# Stepwise redesign of a minibinder against Bacillus 8-oxo-dGTP diphosphatase

The target is 8-oxo-dGTP diphosphatase from Bacillus.

Target sequence: MTIPSYKLSVAICVLNKKGEILLVKNKIRGWEFPGGYVDYGETIGEAAVREVKEETGTDIRLTRFLGFEQNIEKQTLISIFEGVHLRGELKKSNETLDVGYFSETLAQQKITRPVYKERIRRCLNPAMIPFSIYYINN

Starting binder: MRERQVITIYRDEDGNFNVKPSSKDSDSRQAEVLRLMAKFLVASERQRENPSEDIADLLKRITRRFQELLEE

In silico complex, binder last:
Amino acid sequence: MTIPSYKLSVAICVLNKKGEILLVKNKIRGWEFPGGYVDYGETIGEAAVREVKEETGTDIRLTRFLGFEQNIEKQTLISIFEGVHLRGELKKSNETLDVGYFSETLAQQKITRPVYKERIRRCLNPAMIPFSIYYINN
Amino acid sequence: MRERQVITIYRDEDGNFNVKPSSKDSDSRQAEVLRLMAKFLVASERQRENPSEDIADLLKRITRRFQELLEE
């Protein structure tokens, strides 16, 4: 009988006024939503805004809760939010290779991991929101 | 090195999801978010297995509460 502990994390579907999606390029995972772990001393929403600012240079406002993903292998519970661009010019961080806004079509072409492709599809489809899914690994 | 928040999500003897925070977090808003996460996971599983209007309504109420907490 084992009681699992989950690390809390966030990922944010950030949209600009043109409806383009904000992606960051990770060295290992490729293009993905901005996001990361929730640190001690902050709320889940504060972590979401902080991660987007750190990784992309942009300030956002969170607008919707979209759903959960459970990564079983990494024991991570990922809260997925929608956010909208408020201000700031895109600026990659030292830990990312690139950053940009892309149409859904371009985002799907750039993303290499199937889990991340499906994440975009779910986040942009009102009929699939809110969602709760899991996967063994990424 | 930043200290990451970790929670324990488990099923109790009745099959309900419960949450046990492992940090020194006493913020009642954070505790409410974690309880809503557990409720959402349970309701989503039930809706997938046996869809009903009652569960769909519950999921809508939970989602609305998440929206409210984002705006606080």

All structures and binding outcomes here are computed predictions, with no experimental measurements behind them.

## Step 1

E3W/V6I/I7Y/L41T alters binder Glu3 and Ile7, which pair backbones with target Tyr40 and Tyr6, and binder Val6 and Leu41, which touch target Lys7 and Phe68. The set is predicted to impair binding and is dropped. No reliable pose emerges, though tyrosine may be too large for isoleucine's place against target Leu8.

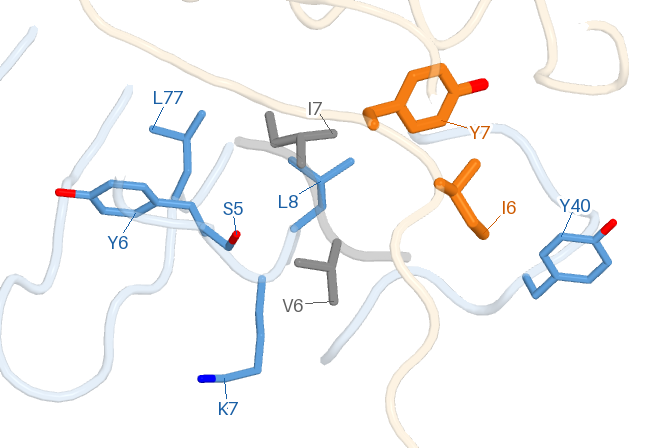
I7Y and V6I overlaid on the earlier pose near target Tyr6, Lys7 and Leu8, with old side chains gray, new ones orange and target residues blue. Dashes in these pictures mark polar contacts in a single prediction; the text follows the consensus of the predictions, so the two can differ.

## Step 2

L70F/E71D changes the binder's second helix, where Leu70 lies against target Leu62, Arg64 and Phe81, and binder Glu71 has no steady partner. The pair is predicted to improve binding greatly and gives the best design so far. Phenylalanine keeps those contacts and adds target Phe65, whose backbone hydrogen-bonds to the aspartate. Fuller packing, the new bond or both may be responsible.

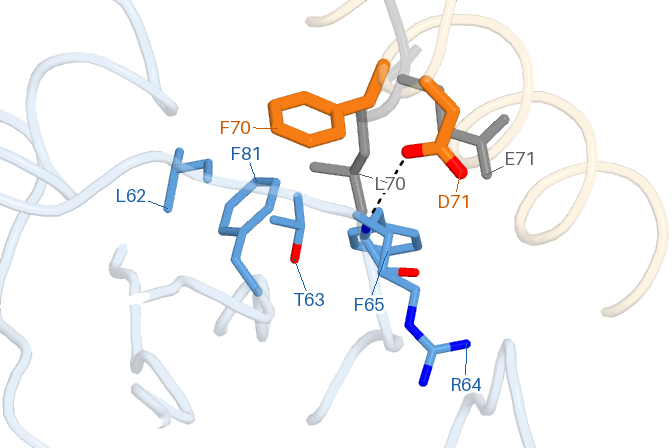
L70F and E71D near target Leu62, Arg64, Phe65 and Phe81, with the old binder overlaid on the new pose.

## Step 3

I7F/L34Y/L41F replaces binder Ile7, which contacts target Leu8, binder Leu34, which grazes it, and binder Leu41, now against target Tyr6 and Leu77. The variant is expected to be a much weaker binder and is discarded. Its placement is uncertain; three added rings may crowd the interface.

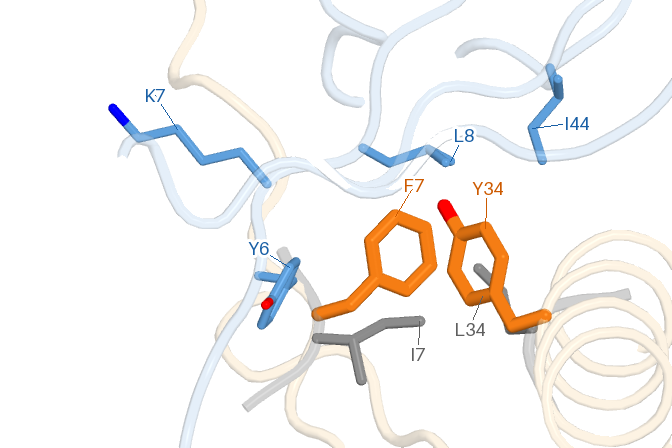
I7F and L34Y near target Tyr6, Leu8 and Ile44.

## Step 4

In T8V/L41M/E45Q/D71I, binder Thr8 and Asp71 start out hydrogen-bonded to target Ser5 and Phe65, with binder Leu41 and Glu45 beside target Tyr6. These swaps are predicted to destabilize the complex substantially and are rejected. Methionine adds target Gln70, but valine and isoleucine offer only packing, so the lost hydrogen bonds are a plausible cause.

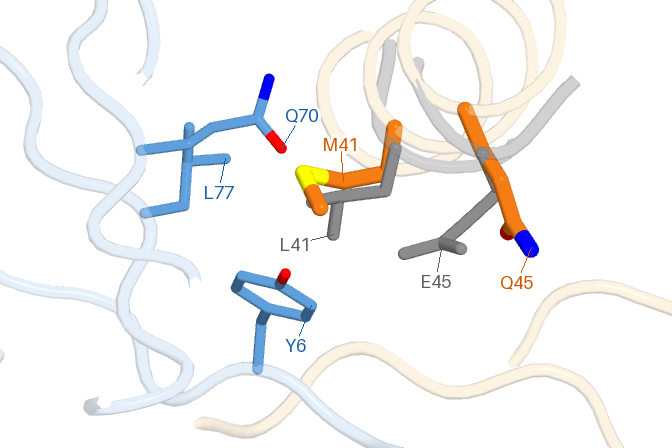
L41M and E45Q near target Tyr6, Gln70 and Leu77.

## Step 5

Q30N/S44T involves the first helix, where binder Gln30 touches target Thr43 and binder Ser44 hydrogen-bonds to target Gln70. Predicted to diminish binding, the pair is set aside. Both contacts persist, but binder Arg48 loses its bond to target Gln70, perhaps disturbed by threonine's extra methyl group.

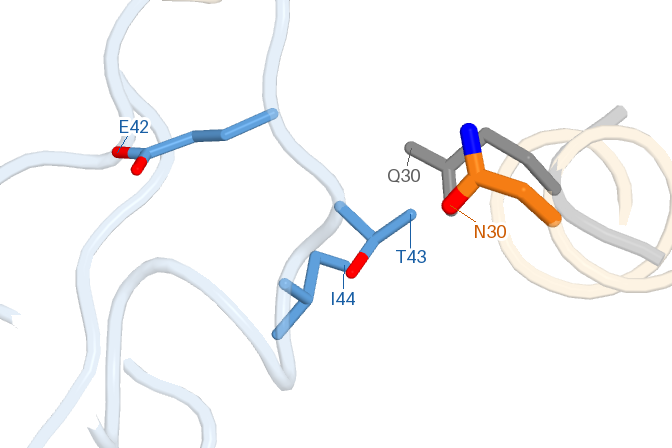
Q30N near target Glu42, Thr43 and Ile44.

## Step 6

Q5L/R48Q/Q67P/D71L replaces binder Gln5, backbone-paired with target Leu8 and Val38, and binder Arg48, Gln67 and Asp71, whose respective target partners include Gln70, Pro130 and Phe65. The combination is predicted to be very harmful and is dropped. No dependable pose results; proline may distort the second helix, and leucine side chains cannot hydrogen-bond.

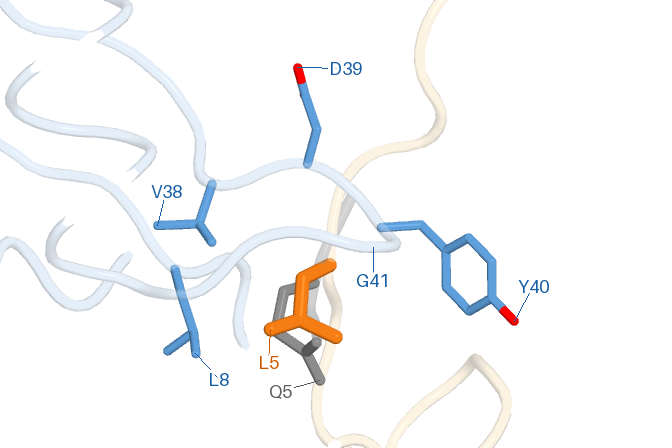
Q5L near target Leu8, Val38 and Asp39.

## Step 7

V6T/Q30N/F66Y changes binder Val6, against target Ser5 and Lys7, binder Gln30, against target Thr43, and binder Phe66, against target Phe65 and Phe68. The swaps are predicted to be harmless but bring no gain, so the step 2 design stays. Tyrosine keeps the aromatic contacts and hydrogen-bonds to target Ser79, which may add little or be offset by the other swaps.

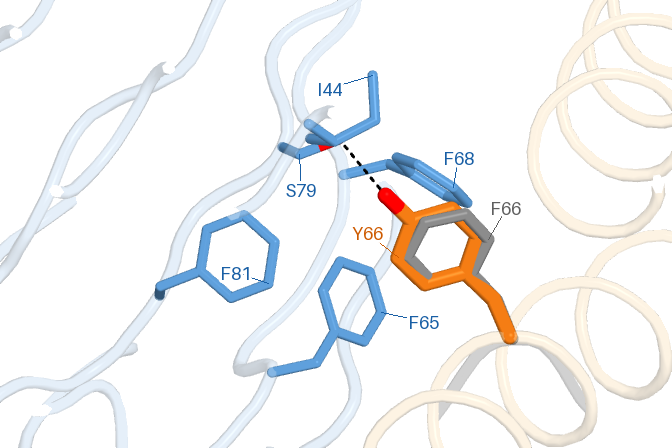
F66Y near target Phe65, Phe68 and Ser79.

## Step 8

R4K/V6S/L41F alters binder Arg4, resting on target Tyr37, binder Val6, beside target Lys7, and binder Leu41, against target Tyr6 and Leu77. The set is predicted to impair binding severely and is not kept. The binder cannot be placed reliably. L41F recurs from step 3, hinting that a ring fits poorly there.

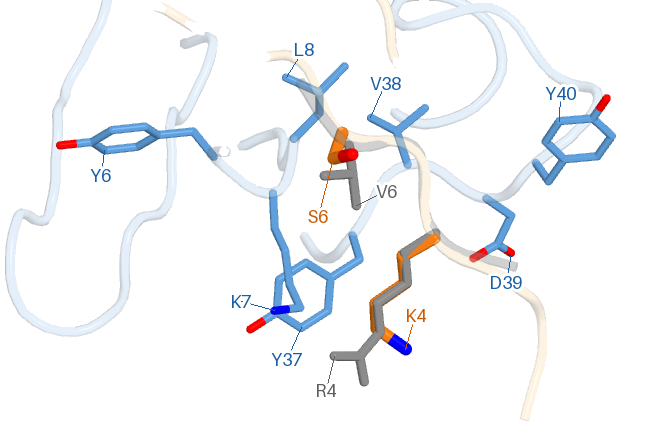
R4K and V6S near target Lys7 and Tyr37.

## Step 9

R11F/F70T replaces binder Arg11, which only brushes target Met1, and binder Phe70, seated among target Leu62, Arg64, Phe65 and Phe81. A far weaker binder is expected, and neither swap is retained. The new ring meets target Met1, but threonine makes no steady contact, suggesting that vacating the largely hydrophobic patch is costly.

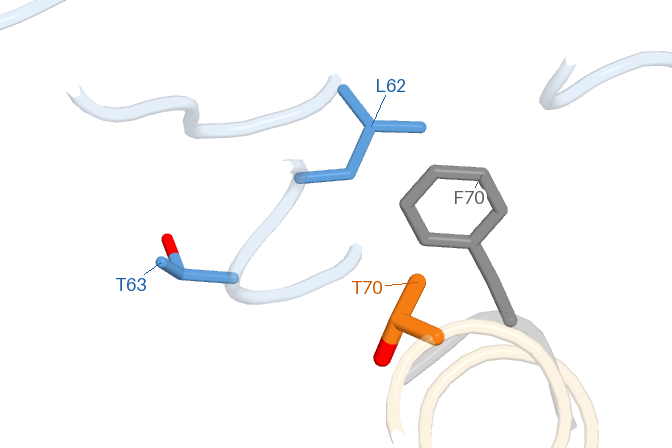
F70T near target Leu62 and Thr63, with the old binder overlaid on the new pose.

## Step 10

T8E/L41W/R48E/Q67F changes binder Thr8 and Arg48, hydrogen-bonded to target Ser5 and Gln70, and binder Leu41 and Gln67, which touch target Leu77 and Pro130. The variant is predicted to destabilize the complex markedly and is discarded. Without a trustworthy pose, tryptophan's bulk and the charge reversal remain only candidate causes.

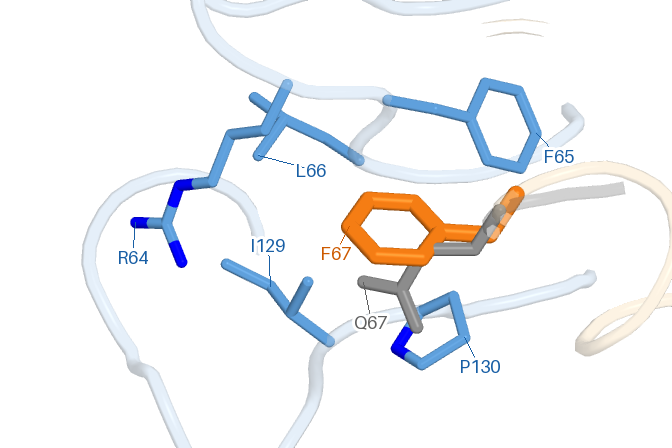
Q67F overlaid on the earlier pose near target Phe65 and Pro130.

## Step 11

M37K/D71E replaces binder Met37, nestled among target Leu8, Ile44, Phe68 and Leu77, and binder Asp71, bonded to the backbone of target Phe65. The pair is predicted to be harmful and is left behind. Lysine keeps methionine's neighbors, probably at the price of burying a charge, while the longer glutamate loses the hydrogen bond.

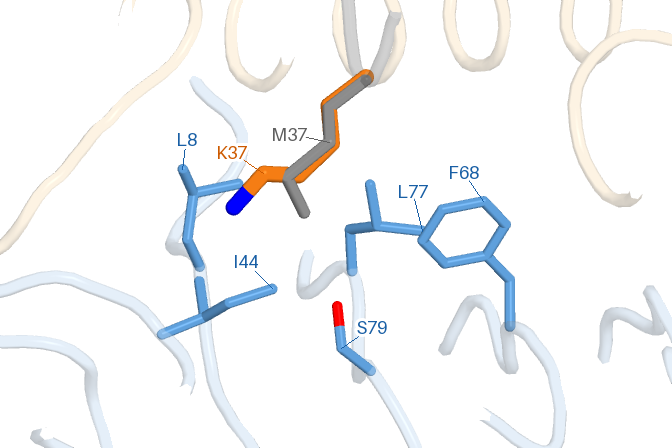
M37K among target Leu8, Ile44, Phe68 and Leu77.

## Step 12

D25S/V33L/F66Y alters binder Asp25, without a steady partner, binder Val33, grazing target Ile44, and binder Phe66, against target Phe65 and Phe68. Together they are predicted to boost binding, giving the best design so far. Their own contacts are unchanged and do not explain the gain. Binder Gln30 now touches target Ile44 and bonds to its backbone, so a subtle repositioning may contribute.

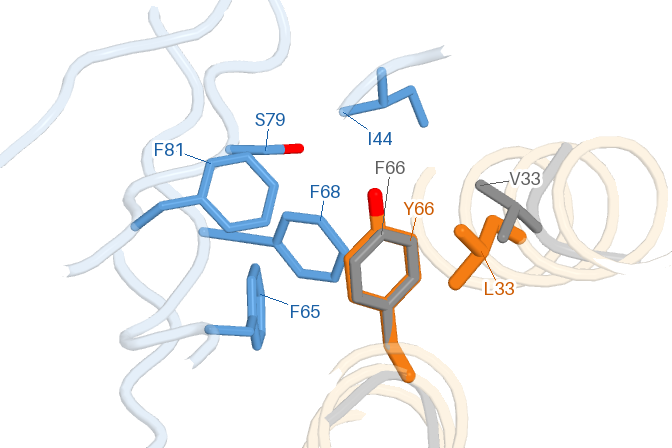
F66Y and V33L near target Ile44, Phe65 and Phe68.

## Step 13

Q30I/R48I replaces binder Gln30 and Arg48, hydrogen-bonded to target Ile44 and Gln70, respectively. The swaps are predicted to diminish binding sharply and are rejected. The isoleucines still reach target Thr43, Ile72 and Tyr134, but both bonds vanish, suggesting that packing alone cannot replace them.

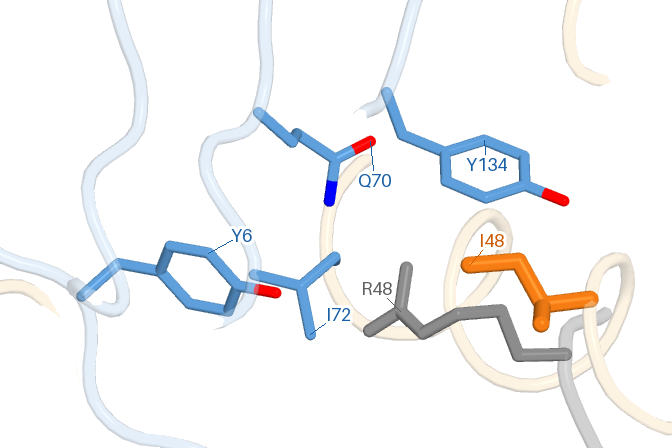
R48I near target Gln70, Ile72 and Tyr134.

## Step 14

R2Q/E3K/L33K/M37Y changes binder Arg2 and Glu3, which engage target Asp39 and Tyr40, binder Leu33, near target Ile44, and binder Met37, against target Leu8, Phe68 and Leu77. The set is predicted to impair binding and is dropped. Tyrosine adds a bond to target Ser79, but the contact with target Asp39 disappears and binder Lys33 meets hydrophobic target Ile44, either of which could outweigh it.

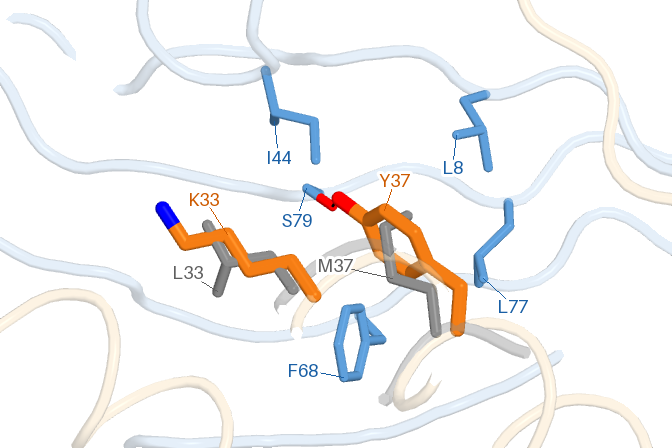
M37Y and L33K near target Ile44, Phe68 and Ser79.

## Step 15

R2A/S23A trims two loop residues: binder Arg2, against target Asp39, and binder Ser23, just reaching target Tyr40. Binding is predicted to stay about the same, and the step 12 design stands. The alanines keep both contacts, so the arginine's charge seems dispensable here.

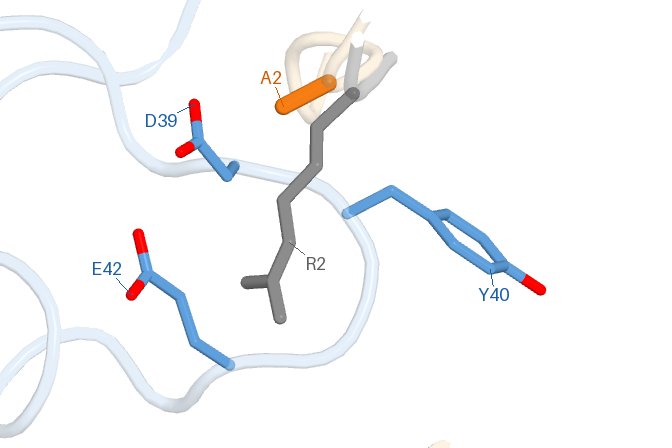
R2A near target Asp39, Tyr40 and Glu42.

## Step 16

I7W/Q30Y/M37N replaces binder Ile7 and Met37, both touching target Leu8, and binder Gln30, against target Thr43 and Ile44. This variant is expected to be a much weaker binder and is discarded. Its pose is unresolved; the rings may clash, and asparagine probably suits methionine's nonpolar surroundings poorly.

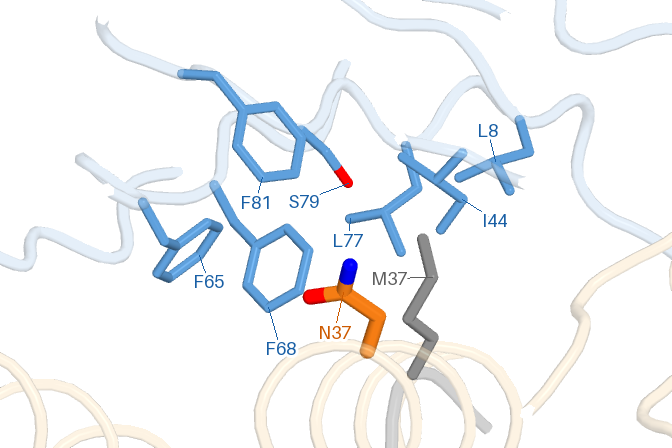
M37N near target Leu8, Ile44, Phe68 and Leu77.

## Step 17

R4P/S28P/R35G/T63V alters binder Arg4, on target Tyr37, binder Ser28 and Arg35, without steady partners, and binder Thr63, against target Phe68, Pro130 and Ser132. The swaps are predicted to stabilize the complex and are kept. Binder Pro4 adds target Lys7, and binder Val63 retains target Phe68 and Pro130. Proline may stiffen the loop and valine may better match its nonpolar neighbors, but no swap is tested alone.

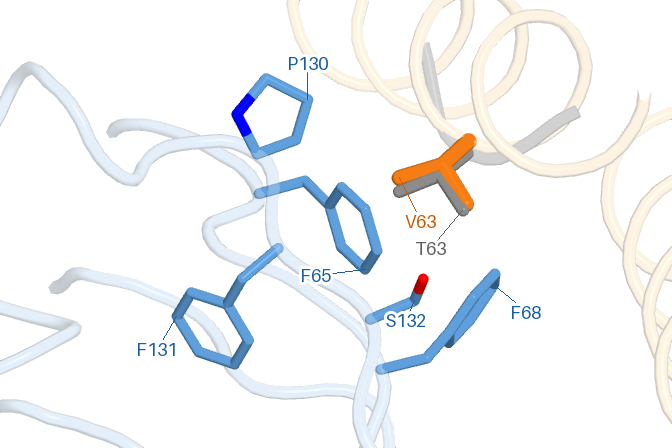
T63V near target Phe68, Pro130 and Ser132.

## What the target wants

The best design overall carries R4P/D25S/S28P/V33L/R35G/T63V/F66Y/L70F/E71D and is expected to be a far stronger binder than the starting design.

Final binder: MREPQVITIYRDEDGNFNVKPSSKSSDPRQAELLGLMAKFLVASERQRENPSEDIADLLKRIVRRYQELFDE

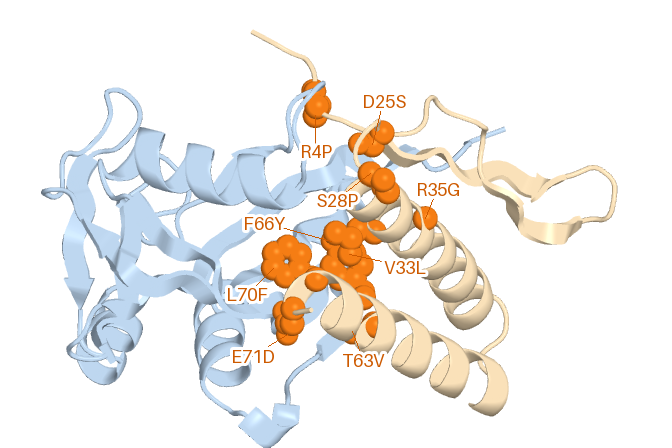
The final complex, with the target pale blue, the binder pale orange and side chains that differ from the start as orange spheres.

The predictions favor an extended binder segment whose residues 3, 5, 7 and 9 pair with the target backbone. They also favor hydrophobic packing: binder Ile7, Met37, Phe40 and Leu41 over target Leu8, Phe68 and Leu77, and aromatic rings at binder positions 66 and 70 around target Phe65. At the polar sites, they favor binder Thr8, Gln30, Arg48 and Asp71, hydrogen-bonded to target Ser5, Ile44, Gln70 and Phe65, respectively.

They disfavor rings at binder positions 7 and 41, lysine or asparagine at 37, a small polar residue at 70, and nonpolar replacements for those hydrogen-bonding side chains. Because every step combines swaps, each of these preferences remains an inference.